Mutating a minibinder against an M48 peptidase domain

Target, a peptidase M48 domain-containing protein from an Acidobacteriota bacterium (possibly a single domain of it): MAAVMWVYWLLFGHFIPCQNYPDNHQIQLGRIRLIVDEFRTRVGIEERIDVAIVPDDRRLVSVCRSKDDKGVFLLSFDADFLSALDREELCAAVAHEFGHIWIFTHRPYLQTEALANRKALVLVSEQSLEKVYVKVSEFGGKQHDLSTIRAEGQERSHSRAALSPKGR

Starting binder, 86 residues: SSSSASPELRELIRQLQAVKRKMEEHPPGFLTEEEERENKRLFREKRRLVKAVKEQMRAEGIDVPEEEDGRTEEDVKEEDEILEED

Predicted structure:
């Protein structure tokens, strides 16, 4: 079975019997789905979130809105990156992606790390986010700005909005 | 349907649709600073094009929806703050 067909089945294969799937991918998919189900309940996200494990994804982890069904998000993990995460890091990665899902569904829809991490901190600790950011930087070889995790007083415009009763 | 729109208005709408597609076709993950700058650039372009579309519609005598999305002045301030932060 060609690797391209295998990736296609991982992305869309929940409609096809998965007897051709590697068993370790099914176990990891199950783990991720449990985390996603807990987080969507806590945040109140109604959209369905499908999970895929893909080879050679330079984004390491990403989320997009499905083109076929705007009520569905696809959360994708690079297989090698996923294998390098411990449980705390996995939870933090999913929480960070939930921040991006929240942005997809709320004004102003502007994707930034600071806003995504502000929402992720409802779900996981600052220390967990720092840990996964270090892993992302090491795995991808790119420097990521850890200041987007810390929402203390030096981000006063965002803190002022958070203190407002506007609620978002 | 409403194909009476001028070529100028149709082109602005096409550009706005293209920017919106770009903003959604680049799935976020752990964004780099460069990716964040591009997202902010696209968002500014979207705002410019929305304004240009509304202005062109007015020039052609087409009714302009003013608060179709329920966007408030506080929303605009929040956008400006995010766009001006590092």

The site includes a target strand around V63, helical residues such as H96, H100, F104 and V136, and a loop from R107 to T112. The binder lays its own loop, positions 27 to 31, across the strand and helices, while its second and third helices meet the target's loop. All structures and outcomes here are computed predictions, untested by experiment.

Each candidate adds binder mutations to the current lead, which at first is the starting design.

Changing E to Y at position 36 and K to F at position 40, both in the second helix, is predicted to make the binder less potent. Y36 still touches target T112 but lacks the glutamate's hydrogen bond to the backbone of target E113. F40 gains a hydrophobic contact with target L110, yet the binder shifts and its L31 leaves target H100 and Q111. Neither mutation is kept.

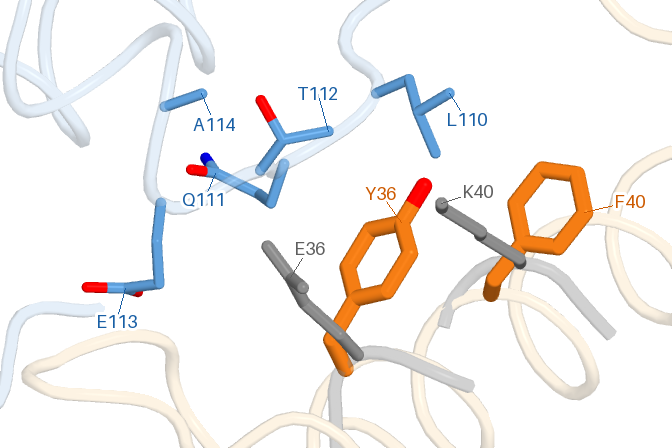
E to Y at position 36 and K to F at position 40 near target L110 to A114, with old side chains gray, new ones orange and target residues blue. Here and below, any dashes link polar atoms that lie close in one sampled model; the text follows the consensus of the predictions, so the two can differ.

With E to G at position 74 and E to M at position 85, in the third helix, predicted binding stays about where it was. Position 74 has no steady target contact before or after. M85 newly rests against target A114, with no evident benefit. The lead is unchanged.

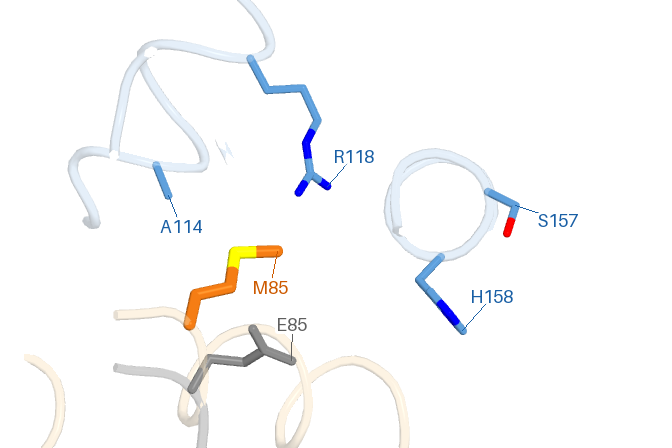
E to M at position 85, with target A114, R118, S157 and H158.

For T to G at position 32 and E to R at position 78, the computed result is near parity with the current lead. Loop position 32 only grazes the target either way. In the third helix, R78 adds a hydrogen bond to the backbone of target R107, while binder L31 loses target T112. The pair is set aside.

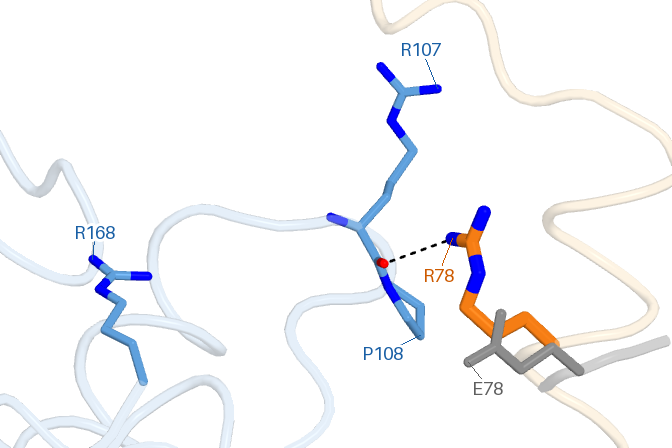
E to R at position 78, with target R107, P108 and R168.

For F to L at position 30 and E to R at position 81, the model expects binding to fall. F30 sits among target V61, A93, H96, V132, Y133 and V136, a largely hydrophobic pocket. The smaller leucine loses A93, V132 and a backbone hydrogen bond to target H144. R81 also brings positive charge near target R118, so poorer filling and repulsion could both contribute. The lead stays.

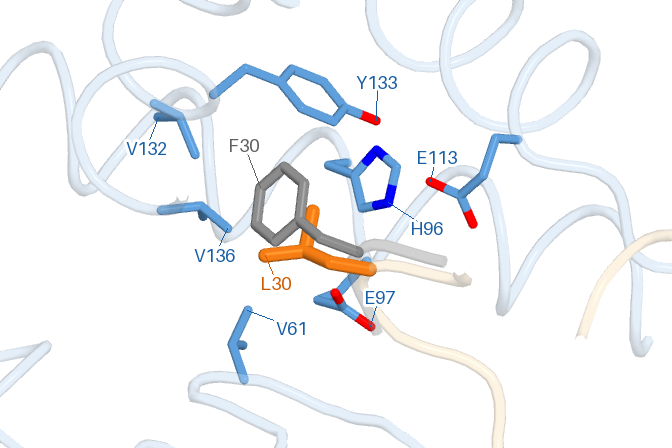
F to L at position 30, with target residues including V61, H96, V132, Y133 and V136.

With F to A at position 30 and F to S at position 43, the modelled grip is far looser. The model cannot place this binder reliably, so its contacts are unknown. The mutations remove the ring in the pocket and a second-helix ring lying against target P108 and L110. Losing so much hydrophobic surface is the likely cause, though the two effects cannot be separated. Both are discarded.

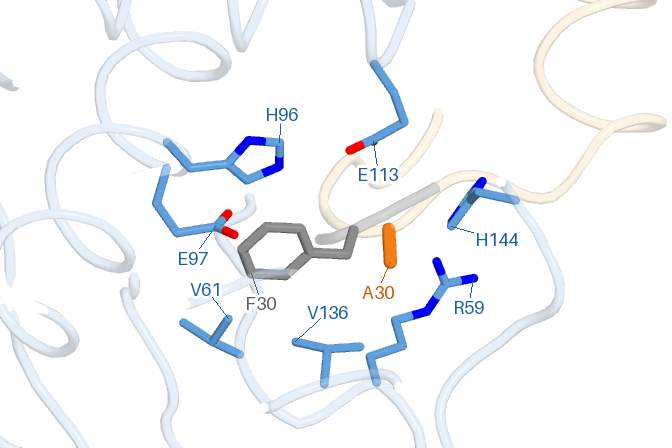
F to A at position 30, with target residues including V61, H96, E97 and V136.

Changing P to F at position 27 and P to I at position 28 is predicted to make the binder more potent. F27 gives up a backbone hydrogen bond to target R59 and lies against R59, S62 and C64. I28 keeps the backbone hydrogen bond with target V63 and the contacts with H100, F104 and Q111. Binder E85 also gains a salt bridge to target R118. Larger hydrophobic side chains, or a loop freed from two rigid prolines, may fit this surface better. This candidate becomes the current lead.

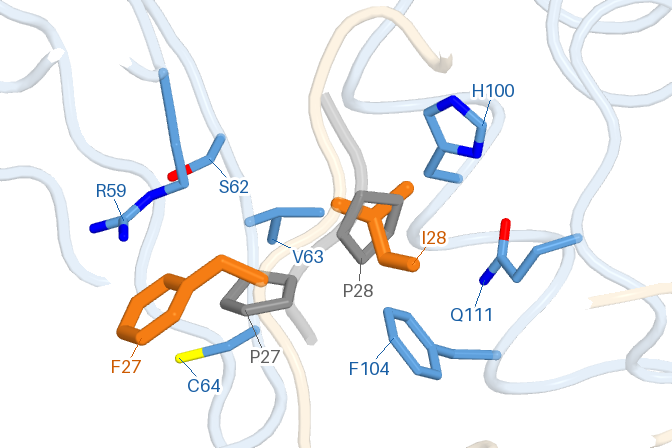
P to F at position 27 and P to I at position 28, with target R59, S62 to C64, H100, F104 and Q111.

If L goes to R at position 31 and E to K at position 79, predicted binding drops sharply. L31 nestles among target H100, Q111, T112 and E113. Arginine retains only E113, including the backbone hydrogen bond. K79 loses the glutamate's contact with target P108, and the binder shifts. The niche at position 31 may suit a compact nonpolar group better than a long charged one. The lead stands.

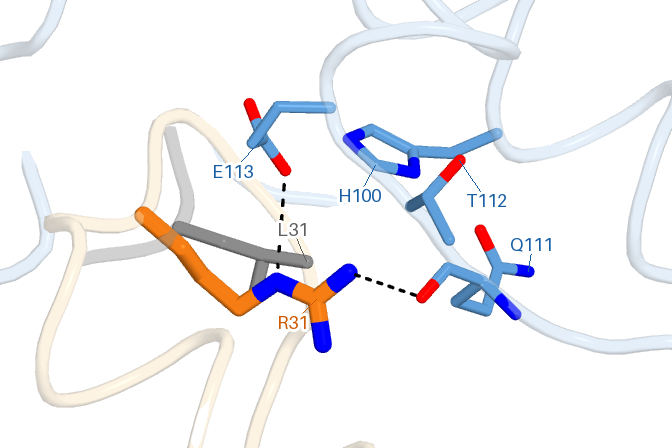
L to R at position 31, with target H100 and Q111 to E113.

For L to K at position 31 and E to K at position 85, the computed result is a large loss. Like arginine, K31 holds only target E113, and binder F43 again leaves target P108. K85 gives up the salt bridge to target R118, which may add to the loss. Still, two similar results with different partners point toward position 31. Neither mutation is kept.

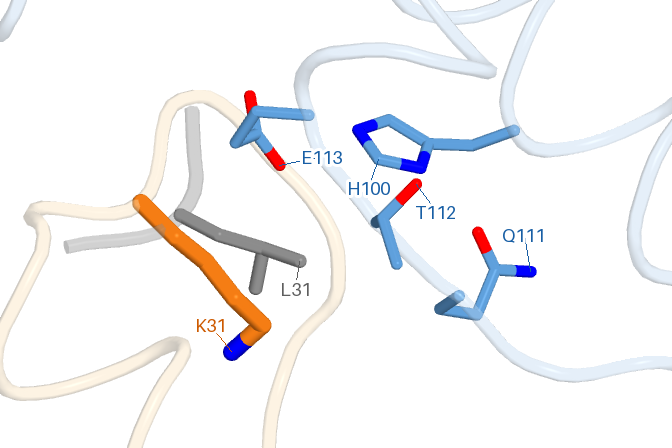
L to K at position 31, with target H100 and Q111 to E113.

For I to L at position 28 and L to N at position 83, the model expects binding to fall steeply. L28 makes the same contacts as isoleucine. In the third helix, polar N83 loses the hydrophobic contact with target L110, making it the likelier cause. Binder N39 also loses its hydrogen bond to the backbone of target Q111. The lead is unchanged.

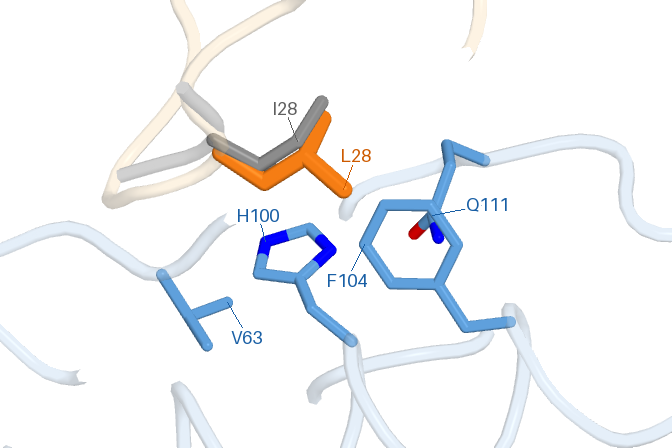
I to L at position 28, with target V63, H100, F104 and Q111.

With I to Y at position 28 and E to D at position 78, the modelled grip is about as tight as before. Tyrosine preserves the contacts with target V63, H100, F104 and Q111, so a ring appears to fit. D78 gains a salt bridge to target R160, while binder L31 loses target Q111 and T112. The pair is not carried forward.

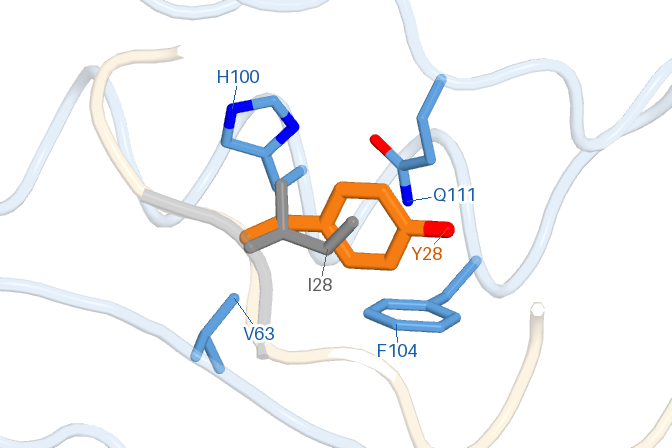
I to Y at position 28, with target V63, H100, F104 and Q111.

Changing E to M at position 36 and L to N at position 83 is predicted to make the binder much less potent. M36 touches target T112 and E113, but its side chain cannot replace the glutamate's hydrogen bond. N83 again lets go of target L110. Both candidates with N83 fare very poorly, which suggests that the leucine matters, although M36 may share the blame here. Both mutations are dropped.

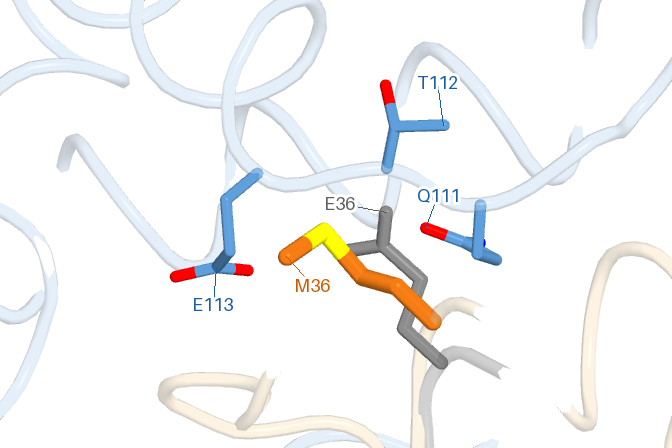
E to M at position 36, with target Q111, T112 and E113.

If I goes to L at position 28 and F to M at position 30, predicted binding goes down. Contacts at position 28 are again unchanged. M30 reaches much of the pocket and makes a backbone hydrogen bond to target H144, but loses target V61. As with leucine earlier, a nonaromatic chain seems to fill this space less well than phenylalanine. The lead stays.

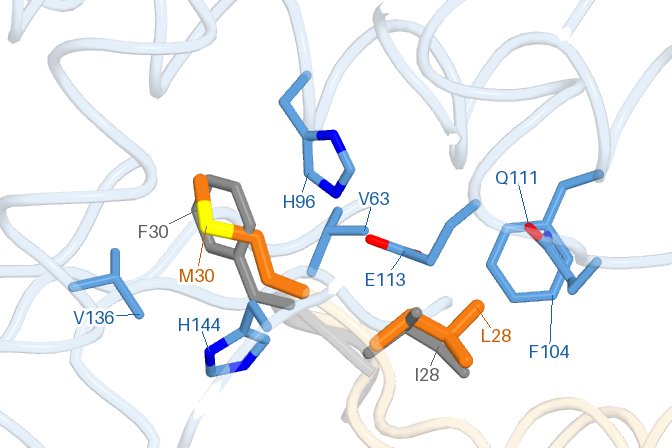
I to L at position 28 and F to M at position 30, with target residues including V63, H96, F104, V136 and H144.

For H to K at position 26 and I to L at position 28, the computed result is a gain. Loop residue K26, like histidine, only brushes target V63, C64 and F104, and L28 repeats the isoleucine's contacts. The contacts do not explain the gain, and neither mutation can take sole credit. It does suggest that the earlier losses with L28 owe more to N83 and M30. This candidate becomes the current lead.

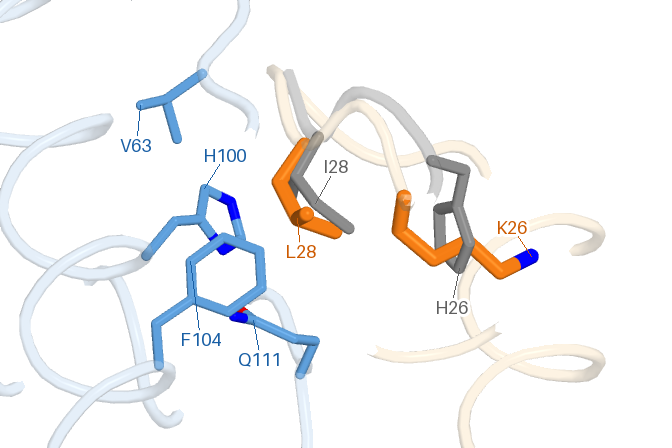
H to K at position 26 and I to L at position 28, with target V63, H100, F104 and Q111.

For M to Q at position 23 and R to Q at position 71, the model expects binding to hold about level. In the first helix, M23 skims target F104 and Y109, and glutamine skims only F104. Loop residue Q71 loses a faint contact with target R107. Both positions appear peripheral, and the lead is unchanged.

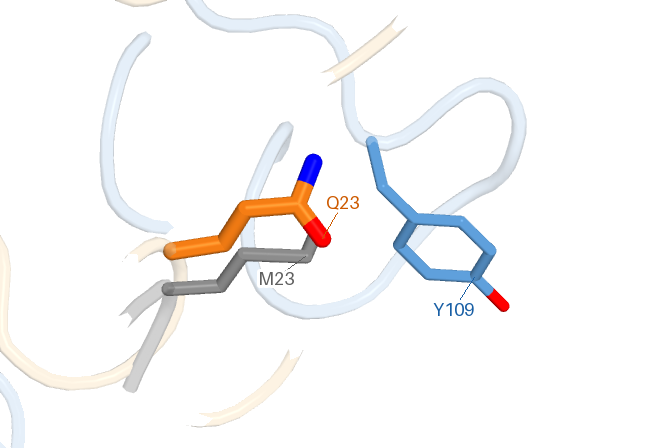
M to Q at position 23, with target Y109.

With N to G at position 39 and F to H at position 43, the modelled grip is far looser. Glycine removes the hydrogen bond to the backbone of target Q111 and may destabilize the second helix. The smaller, more polar H43 keeps target L110 but loses P108. Either change could weaken this helix's hold on the target loop. Neither is kept.

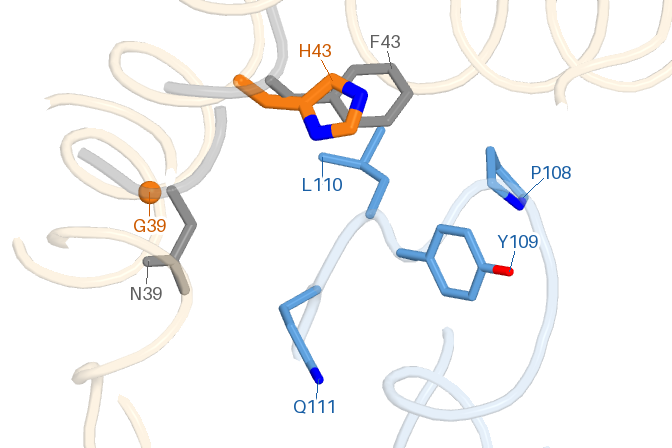
N to G at position 39 and F to H at position 43, with target P108 to Q111.

Changing L to W at position 28 and E to R at position 78 is predicted to make the binder less potent. W28 keeps the leucine's contacts, but binder L31 loses target H100, perhaps crowded by the large ring, and binder E24 loses a salt bridge to target K70. R78 now sits near the like charge of target R118. An earlier candidate tolerated R78 in a different arrangement, so the cause remains uncertain. The lead stands.

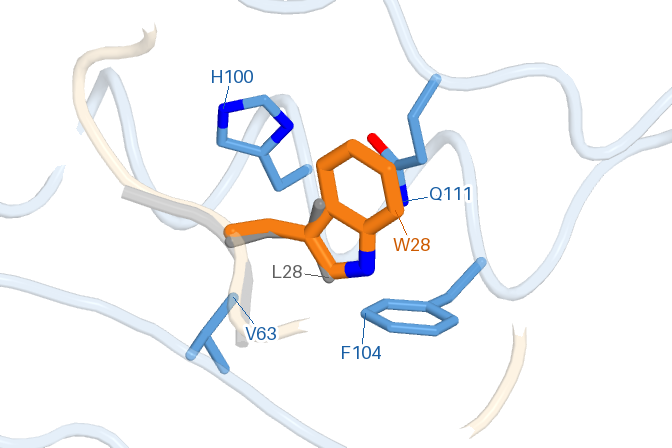
L to W at position 28, with target V63, H100, F104 and Q111.

The best design overall carries H to K at position 26, P to F at position 27 and P to L at position 28. It is predicted to bind far better than the start, with a confidently modelled interface.

Final binder: SSSSASPELRELIRQLQAVKRKMEEKFLGFLTEEEERENKRLFREKRRLVKAVKEQMRAEGIDVPEEEDGRTEEDVKEEDEILEED

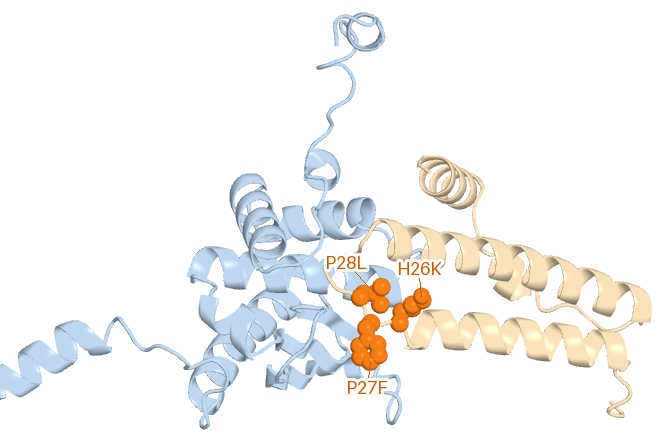
The final complex, with the target pale blue, the binder pale orange and side chains that differ from the start as orange spheres.

The predictions favor a hydrophobic binder loop held by backbone hydrogen bonds, from position 28 to target V63, G29 to target H96 and H100, and position 31 to target E113. They favor phenylalanine at 27, against target R59 and C64, and a medium-sized hydrophobic residue at 28, against target H100 and F104. Leucine and isoleucine both serve at 28, tyrosine appears tolerated and tryptophan is doubtful. Position 30 does best with phenylalanine in the pocket around target V61, Y133 and V136, and position 31 with leucine against target H100.

Along the target's loop, the predictions favor hydrophobic F43 against target P108 and L110, L83 against L110, and N39 as a hydrogen-bond partner for the backbone of target Q111. Neither replacement of E36 comes with a gain. Because the mutations come in pairs, these preferences are inferences. They argue against smaller or nonaromatic residues at 30, positive charge at 31, polar residues at 43 or 83, and probably arginines close to target R118.